# Mutating a minibinder against an ArsR family transcriptional regulator

The target is an ArsR family transcriptional regulator from Methylobacteriaceae.

Target sequence: MRLTLDQFGDWIVDPIEIAIRLNMTELHLRFLMKLGLVTSRIEAGSGDDEGRSRVTIRTHQIAWQGVFDEAGDLLSERQL

Starting binder sequence: SWVVQEAKPARRLSPEQEATFAKLEAVFQRYREQLKAGDPGDVARLEADAEAELLAIIEENKWETVDQALRHPRKPRNQ

The two are predicted to dock like this:
């Protein structure tokens, strides 16, 4: 999994990969997103984490957090 | 250390919307169980049927949908 750039220069996370980590079908996640029932957060690293990004994605059941390097490659991840 | 760049909070549901969400959850669970039953020739049909049912529930209950994607700004906005 990695962060990619969309046509507007924003980071995107592949919803298929996220659905796997959230233990749900892609259809399930897609509809939670459509209904506004997914919390998402991106944090910029500073100090020792300079250049990194941390993404947190939360549903009503479980959450997932990943840390990405400046190129968008996944460095670490955990379920919350 | 970490600094919040952007957060997209989840919607809060009214009691009426909670009841409607229970109907949606039933469809998600049925679809998941049908996939586990393991007829790979039917996967596309099962998905289409589930999607149609989910959309009908949303339309009948007039839920306003959002265009939400798992995307965030590359750089902090207006800091």
């Amino acid at each position: 999994m990695r962060l990619t750039l969309d046509q507007f220069g924003d980071w995107i996370v592949d919803p298929i990969e996220i659905a796997i980590r959230l233990n749900m079908t892609e259809l399930h996640l897609r509809f939670l997103m459509k209904l506004g029932l997914v919390t998402s957060r991106i944090e910029a690293g500073s100090g020792d984490d300079e250049g990194r990004s941390r993404v947190t994605i939360r549903t009503h059941q479980i959450a997932w957090q990943g840390v990405f390097d400046e190129a968008g490659d996944l460095l670490s991840e955990r379920q919350l | 250390s970490w600094v919040v760049q952007e957060a997209k909070p989840a919607r809060r549901l009214s009691p009426e919307q909670e009841a409607t969400f229970a109907k949606l959850e039933a469809v998600f669970q049925r679809y998941r169980e049908q996939l586990k039953a393991g007829d790979p020739g039917d996967v596309a049909r099962l998905e289409a049927d589930a999607e149609a049912e989910l959309l009908a529930i949303i339309e009948e209950n007039k839920w306003e949908t959002v265009d939400q994607a798992l995307r965030h700004p590359r750089k902090p906005r207006n800091q």

All structures and binding effects described here are computed predictions, not measurements.

## Q68->W

Binder loop residue Q68 lies against target M33 and G36 and hydrogen bonds to the backbone of target V38. Tryptophan is predicted to be tolerated, without benefit, so the starting design remains the template (the best design so far). The ring only grazes target M33 and V38, and losing the hydrogen bond seems to cost little.

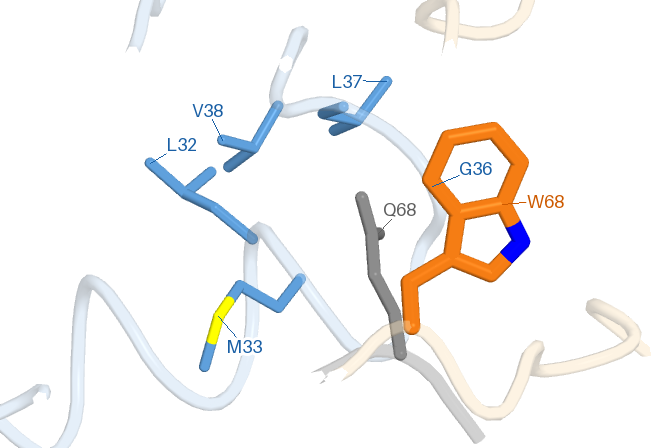
Q68->W, with the old side chain gray, the new one orange, and target residues including M33, G36 and V38 blue. Dashes in these pictures mark polar contacts in a single prediction; some don't hold up in repeat predictions, and the text doesn't count them.

## E6->L

E6, on the binder's strand, pairs through its backbone with target I42. With leucine, computed binding holds steady and the template stays. The pairing survives, as expected for a bond that needs no particular side chain.

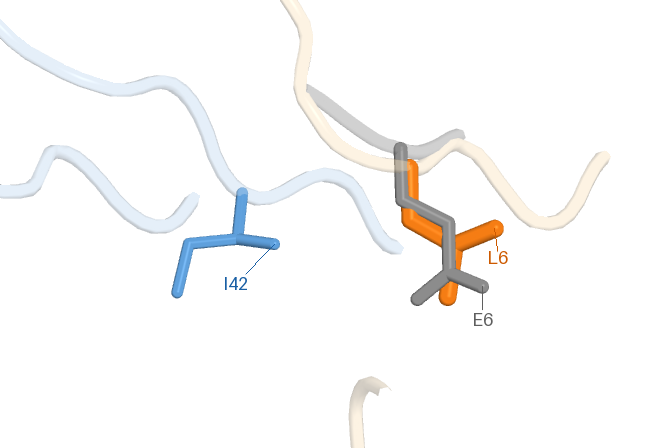
E6->L beside target I42.

## L13->E

Binder loop residue L13 rests on target L37. The glutamate mutant is predicted to bind worse and is dropped. Its placement is too uncertain to read contacts from, but a charge is probably a poor partner for the target's leucine.

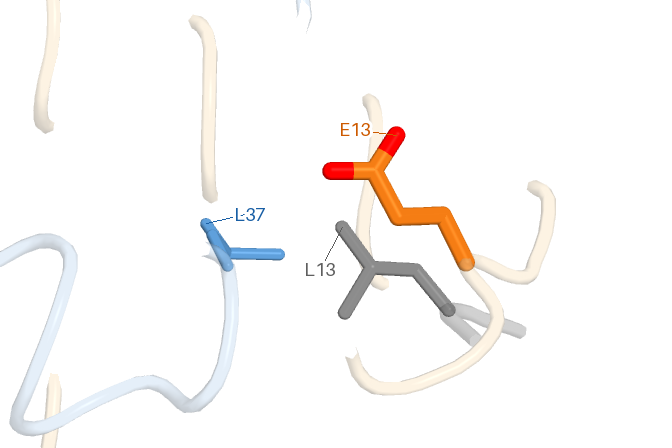
L13->E with target L37.

## Q5->I

Q5, on the binder's strand, both pairs with the backbone of target I42 and lies against that residue. Predicted affinity is higher with isoleucine, and this mutant becomes the template. I5 keeps the pairing and extends its packing to target E43 and A44. Beta-branched side chains favor strands, which may also help.

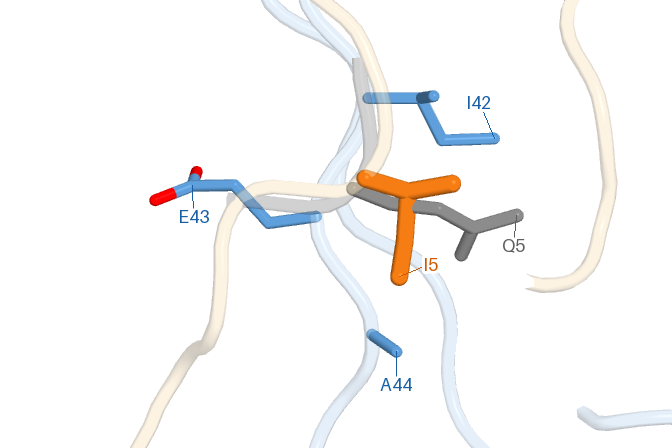
Q5->I alongside target I42, E43 and A44.

## K8->R and F21->M

Binder K8 makes a strand backbone bond with target S40, while F21, in the binder's first helix, touches target L32, L37 and H60. Together, arginine and methionine leave computed binding about level, and neither is kept. R8 preserves the backbone bond, and M21 reaches only target L37, so the ring's wider reach appears dispensable.

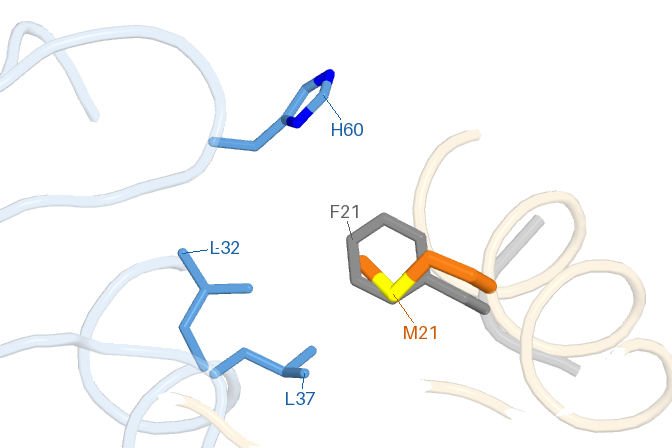
F21->M near target L32, L37 and H60.

## F21->N

Here the same binder ring, which meets target L32, L37 and H60, gives way to a small polar amide. The mutation is predicted to be tolerated, and the template is unchanged. N21 hardly reaches target L37, further suggesting that this position contributes little.

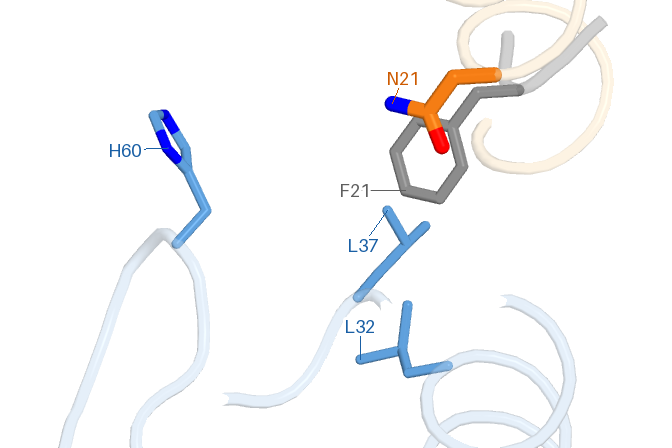
F21->N with target L32, L37 and H60.

## H72->D

H72, in the binder's C-terminal loop, pairs with the backbone of target W11, hydrogen bonds to target S40 and nestles against target S40, R41 and I42. Computed binding goes down with aspartate, so histidine stays. D72 merely contacts target W11, and binder L70 loses its backbone bond to target V13. Histidine probably holds this loop between the two target strands.

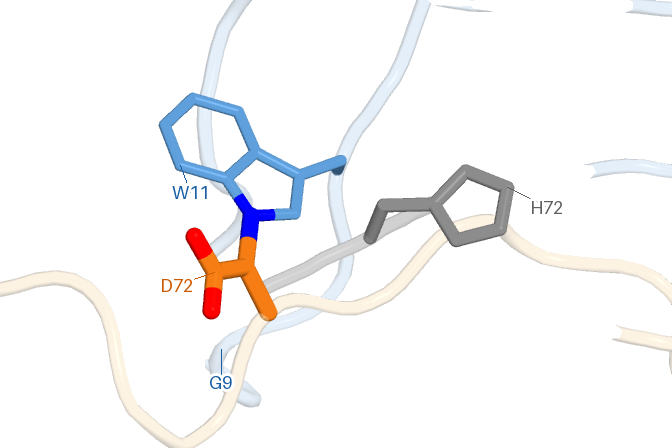
H72->D near target G9 and W11, with the old binder superimposed on the new pose.

## R71->I

Next door, binder R71 forms a salt bridge with target D6 and touches target D10. Isoleucine is predicted to be damaging and is not kept. It finds target W11 and V55, but the salt bridge disappears, as do the backbone bonds from binder L70 and H72. Hydrophobic contact apparently cannot replace a positive charge that positions the loop beside acidic residues.

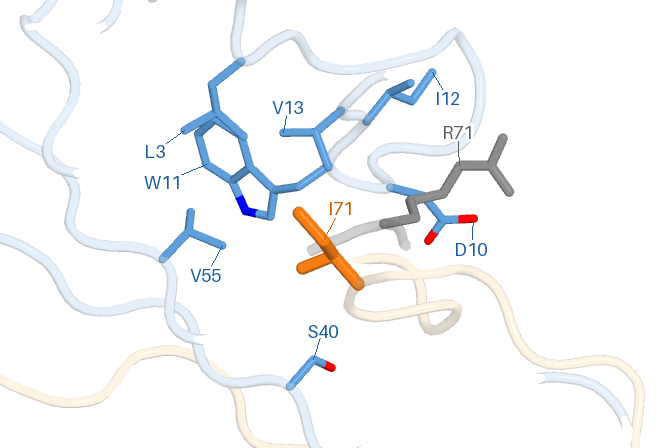
R71->I among target residues including D10, W11 and V55.

## E47->W

E47, in the binder's second helix, makes a salt bridge with target R30 but sits near the like charge of target E26. Predicted affinity is far lower with tryptophan, and the template stands. W47 lies on target L27, while binder Y31 loses contact with target T25 and L27, and binder E51 loses its own bridge to target R30. The bulky ring likely displaces its neighbors.

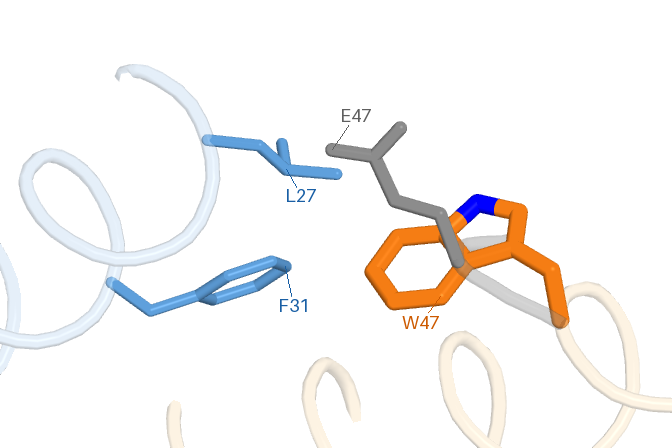
E47->W by target L27 and F31, with the old binder superimposed on the new pose.

## V3->S and E6->W

Binder strand residues V3 and E6 pair with the backbones of target A44 and I42, respectively. The double mutant is predicted to bind worse and is set aside. Both pairings persist and W6 touches target S40, but binder S1 and A10 lose backbone hydrogen bonds to target S46 and T39. Serine's weaker strand preference or tryptophan's bulk could be responsible, since neither is tested alone.

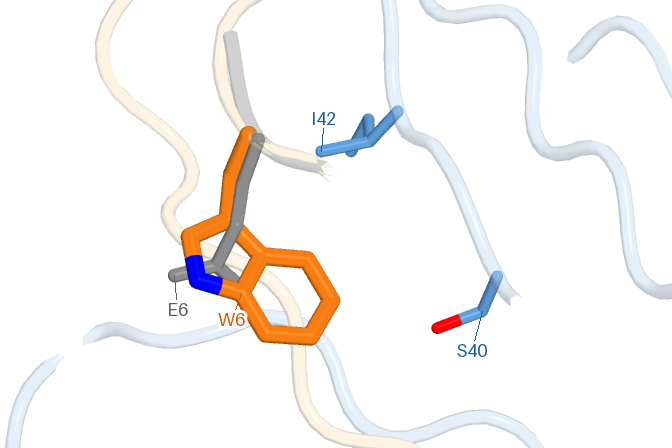
E6->W next to target S40 and I42.

## A7->E

The small A7 on the binder's strand touches target R41. Glutamate is predicted to be advantageous and joins the template. E7 forms a salt bridge with that arginine and also reaches target T39, so charge complementarity is a plausible reason.

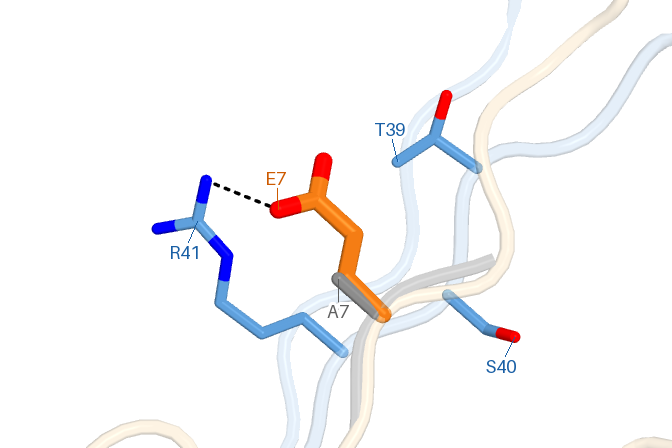
A7->E across from target T39, S40 and R41.

## W63->M

W63, in the loop after the binder's second helix, leans on target L35. Computed binding goes up with methionine, which is carried forward. M63 still meets target L35, and binder F21 now does too. A slimmer, flexible side chain may let the neighbors settle, though other contacts are lost and the cause is unclear.

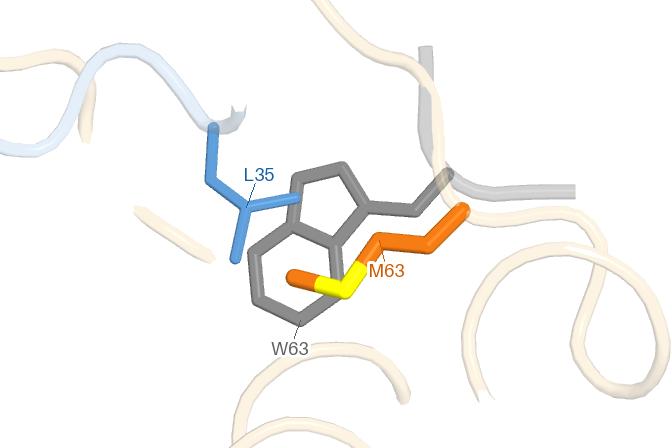
W63->M beside target L35.

## Y31->Q

Y31, in the binder's first helix, covers target T25 and L27. Glutamine makes little difference to predicted affinity, so the template keeps tyrosine. Q31 only brushes those residues, and binder E47 loses its salt bridge. New hydrogen bonds from binder E25 to target H28 and H60 may compensate.

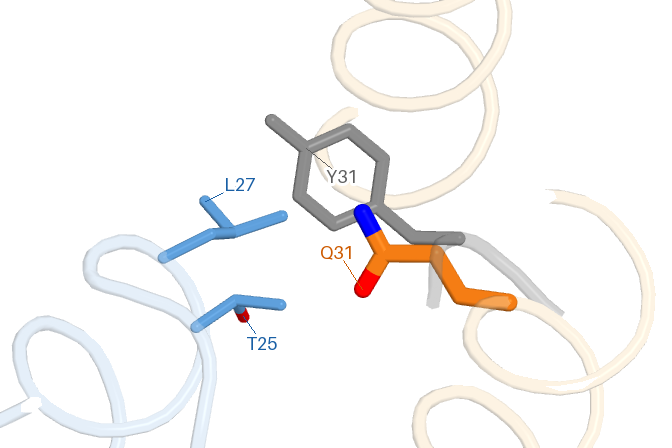
Y31->Q near target T25 and L27.

## V66->E and Q68->W

In the binder's C-terminal loop, V66 pairs with the backbone of target K34, while Q68 touches target M33 and G36 and bonds to the backbone of target V38. The combination is predicted to be damaging and is dropped. E66 keeps its pairing, and W68 sits on target M33 and S40 without glutamine's hydrogen bond. Because Q68->W alone is neutral on the starting template, suspicion falls on V66->E or the combination, although the background also differs.

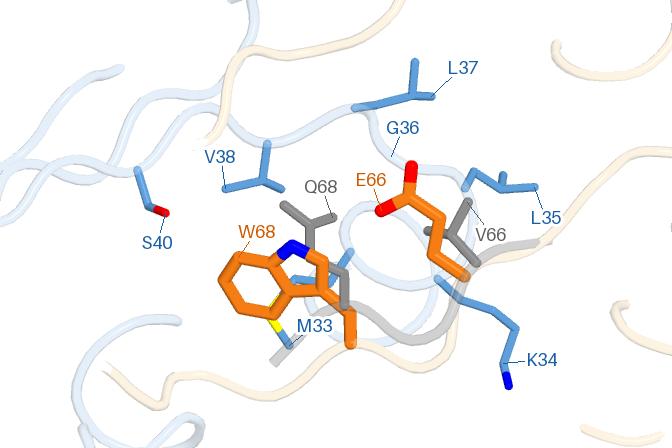
V66->E and Q68->W with target residues including M33, K34 and S40.

## V4->L and A69->N

Binder strand residue V4 contacts target R41 and E43, and binder loop residue A69 skims target M33. This pair of mutations is predicted to bind better, and both enter the template. L4 touches only target R41, and N69 remains peripheral, but binder Q68 gains a hydrogen bond to the backbone of target L37. A small loop adjustment may explain the gain, which cannot be assigned to either mutation.

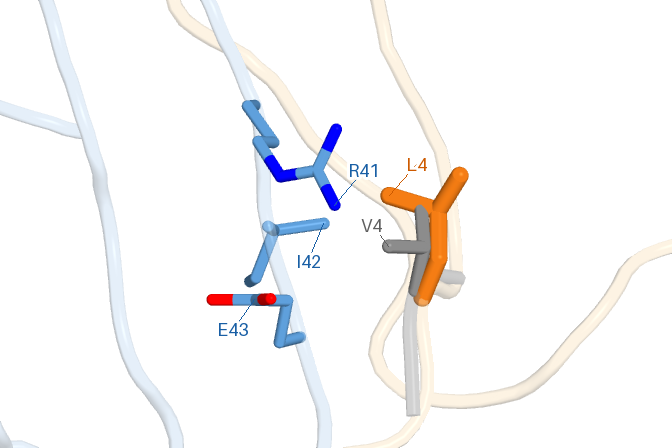
V4->L alongside target R41, I42 and E43.

## E7->N

Binder E7 touches target T39 and forms the salt bridge with target R41. Asparagine is predicted to be tolerated, with no gain, so glutamate stays. N7 still rests on target R41 without the bridge. Glutamate's advantage over alanine may therefore owe something to size or polarity as well as charge.

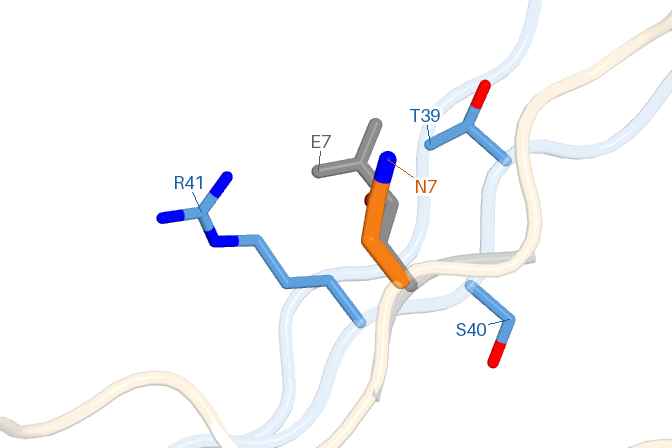
E7->N opposite target T39, S40 and R41.

## E47->V

Binder E47 lies near both target R30, which attracts it, and target E26, which repels it. With valine, computed binding is essentially unchanged, as is the template. V47 makes only glancing contact with target L27 and R30. Losing the attraction and the repulsion together may cancel out, which points to bulk as tryptophan's problem here.

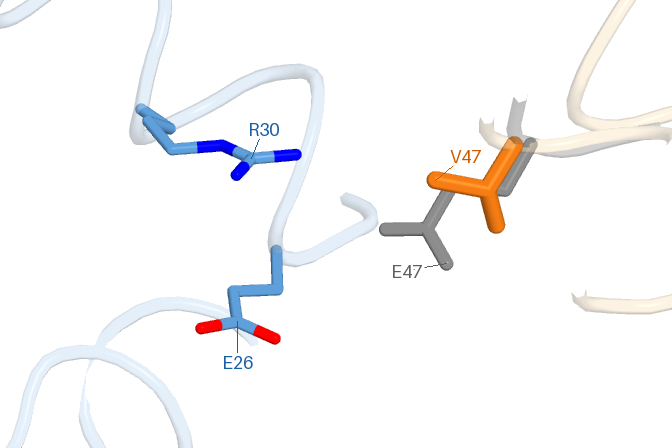
E47->V near target E26 and R30.

## I58->F

I58, in the binder's second helix, fits against target F31 and L35. The phenylalanine mutant is predicted to bind far worse and is discarded. F58 touches the same residues, but binder M63 comes off target L35, and binder Q68 loses its bond to target L37. The ring probably crowds a snug site.

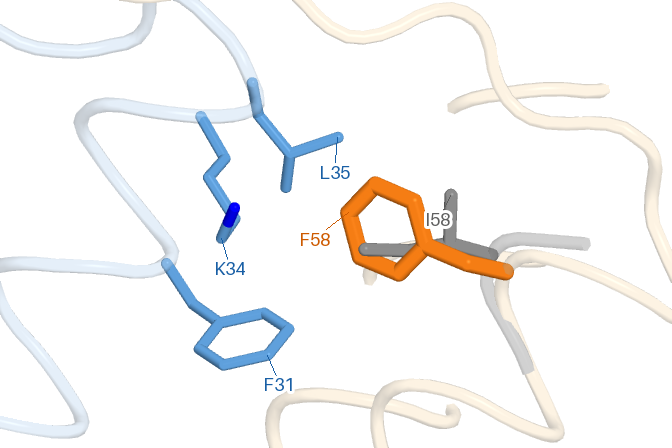
I58->F against target F31, K34 and L35.

## The best design and what the target wants

The last template carries V4->L, Q5->I, A7->E, W63->M and A69->N. It is the best of the series, with a confidently modelled interface and far higher predicted affinity than the start.

Final binder sequence: SWVLIEEKPARRLSPEQEATFAKLEAVFQRYREQLKAGDPGDVARLEADAEAELLAIIEENKMETVDQNLRHPRKPRNQ

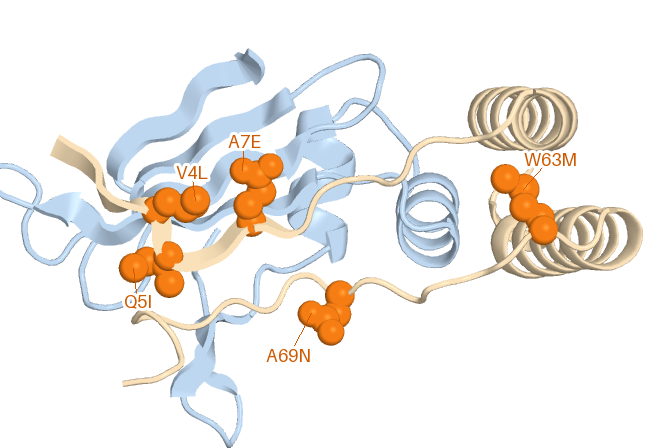
The final complex, with the target pale blue, the binder pale orange and the mutated side chains as orange spheres.

The predictions favor a binder strand paired along target S40 to S46, with isoleucine at binder position 5 and a polar residue such as glutamate or asparagine at 7, facing target R41. Leucine at 4 and asparagine at 69 are favored as a pair. Binder W2 and L70 make broad contacts, but neither is varied here.

Around target F31, L35 and L37, the models prefer moderately sized hydrophobic side chains, namely binder L13, I58 and M63. In the binder's C-terminal loop, they favor a positive R71 near target D6 and H72 against target S40. Binder positions 21 and 31 accept smaller polar residues. The changes to avoid, by these predictions, are large aromatics at binder positions 47 and 58, acids at 13 and 72, and isoleucine at 71, along with the pairs V3->S with E6->W and V66->E with Q68->W.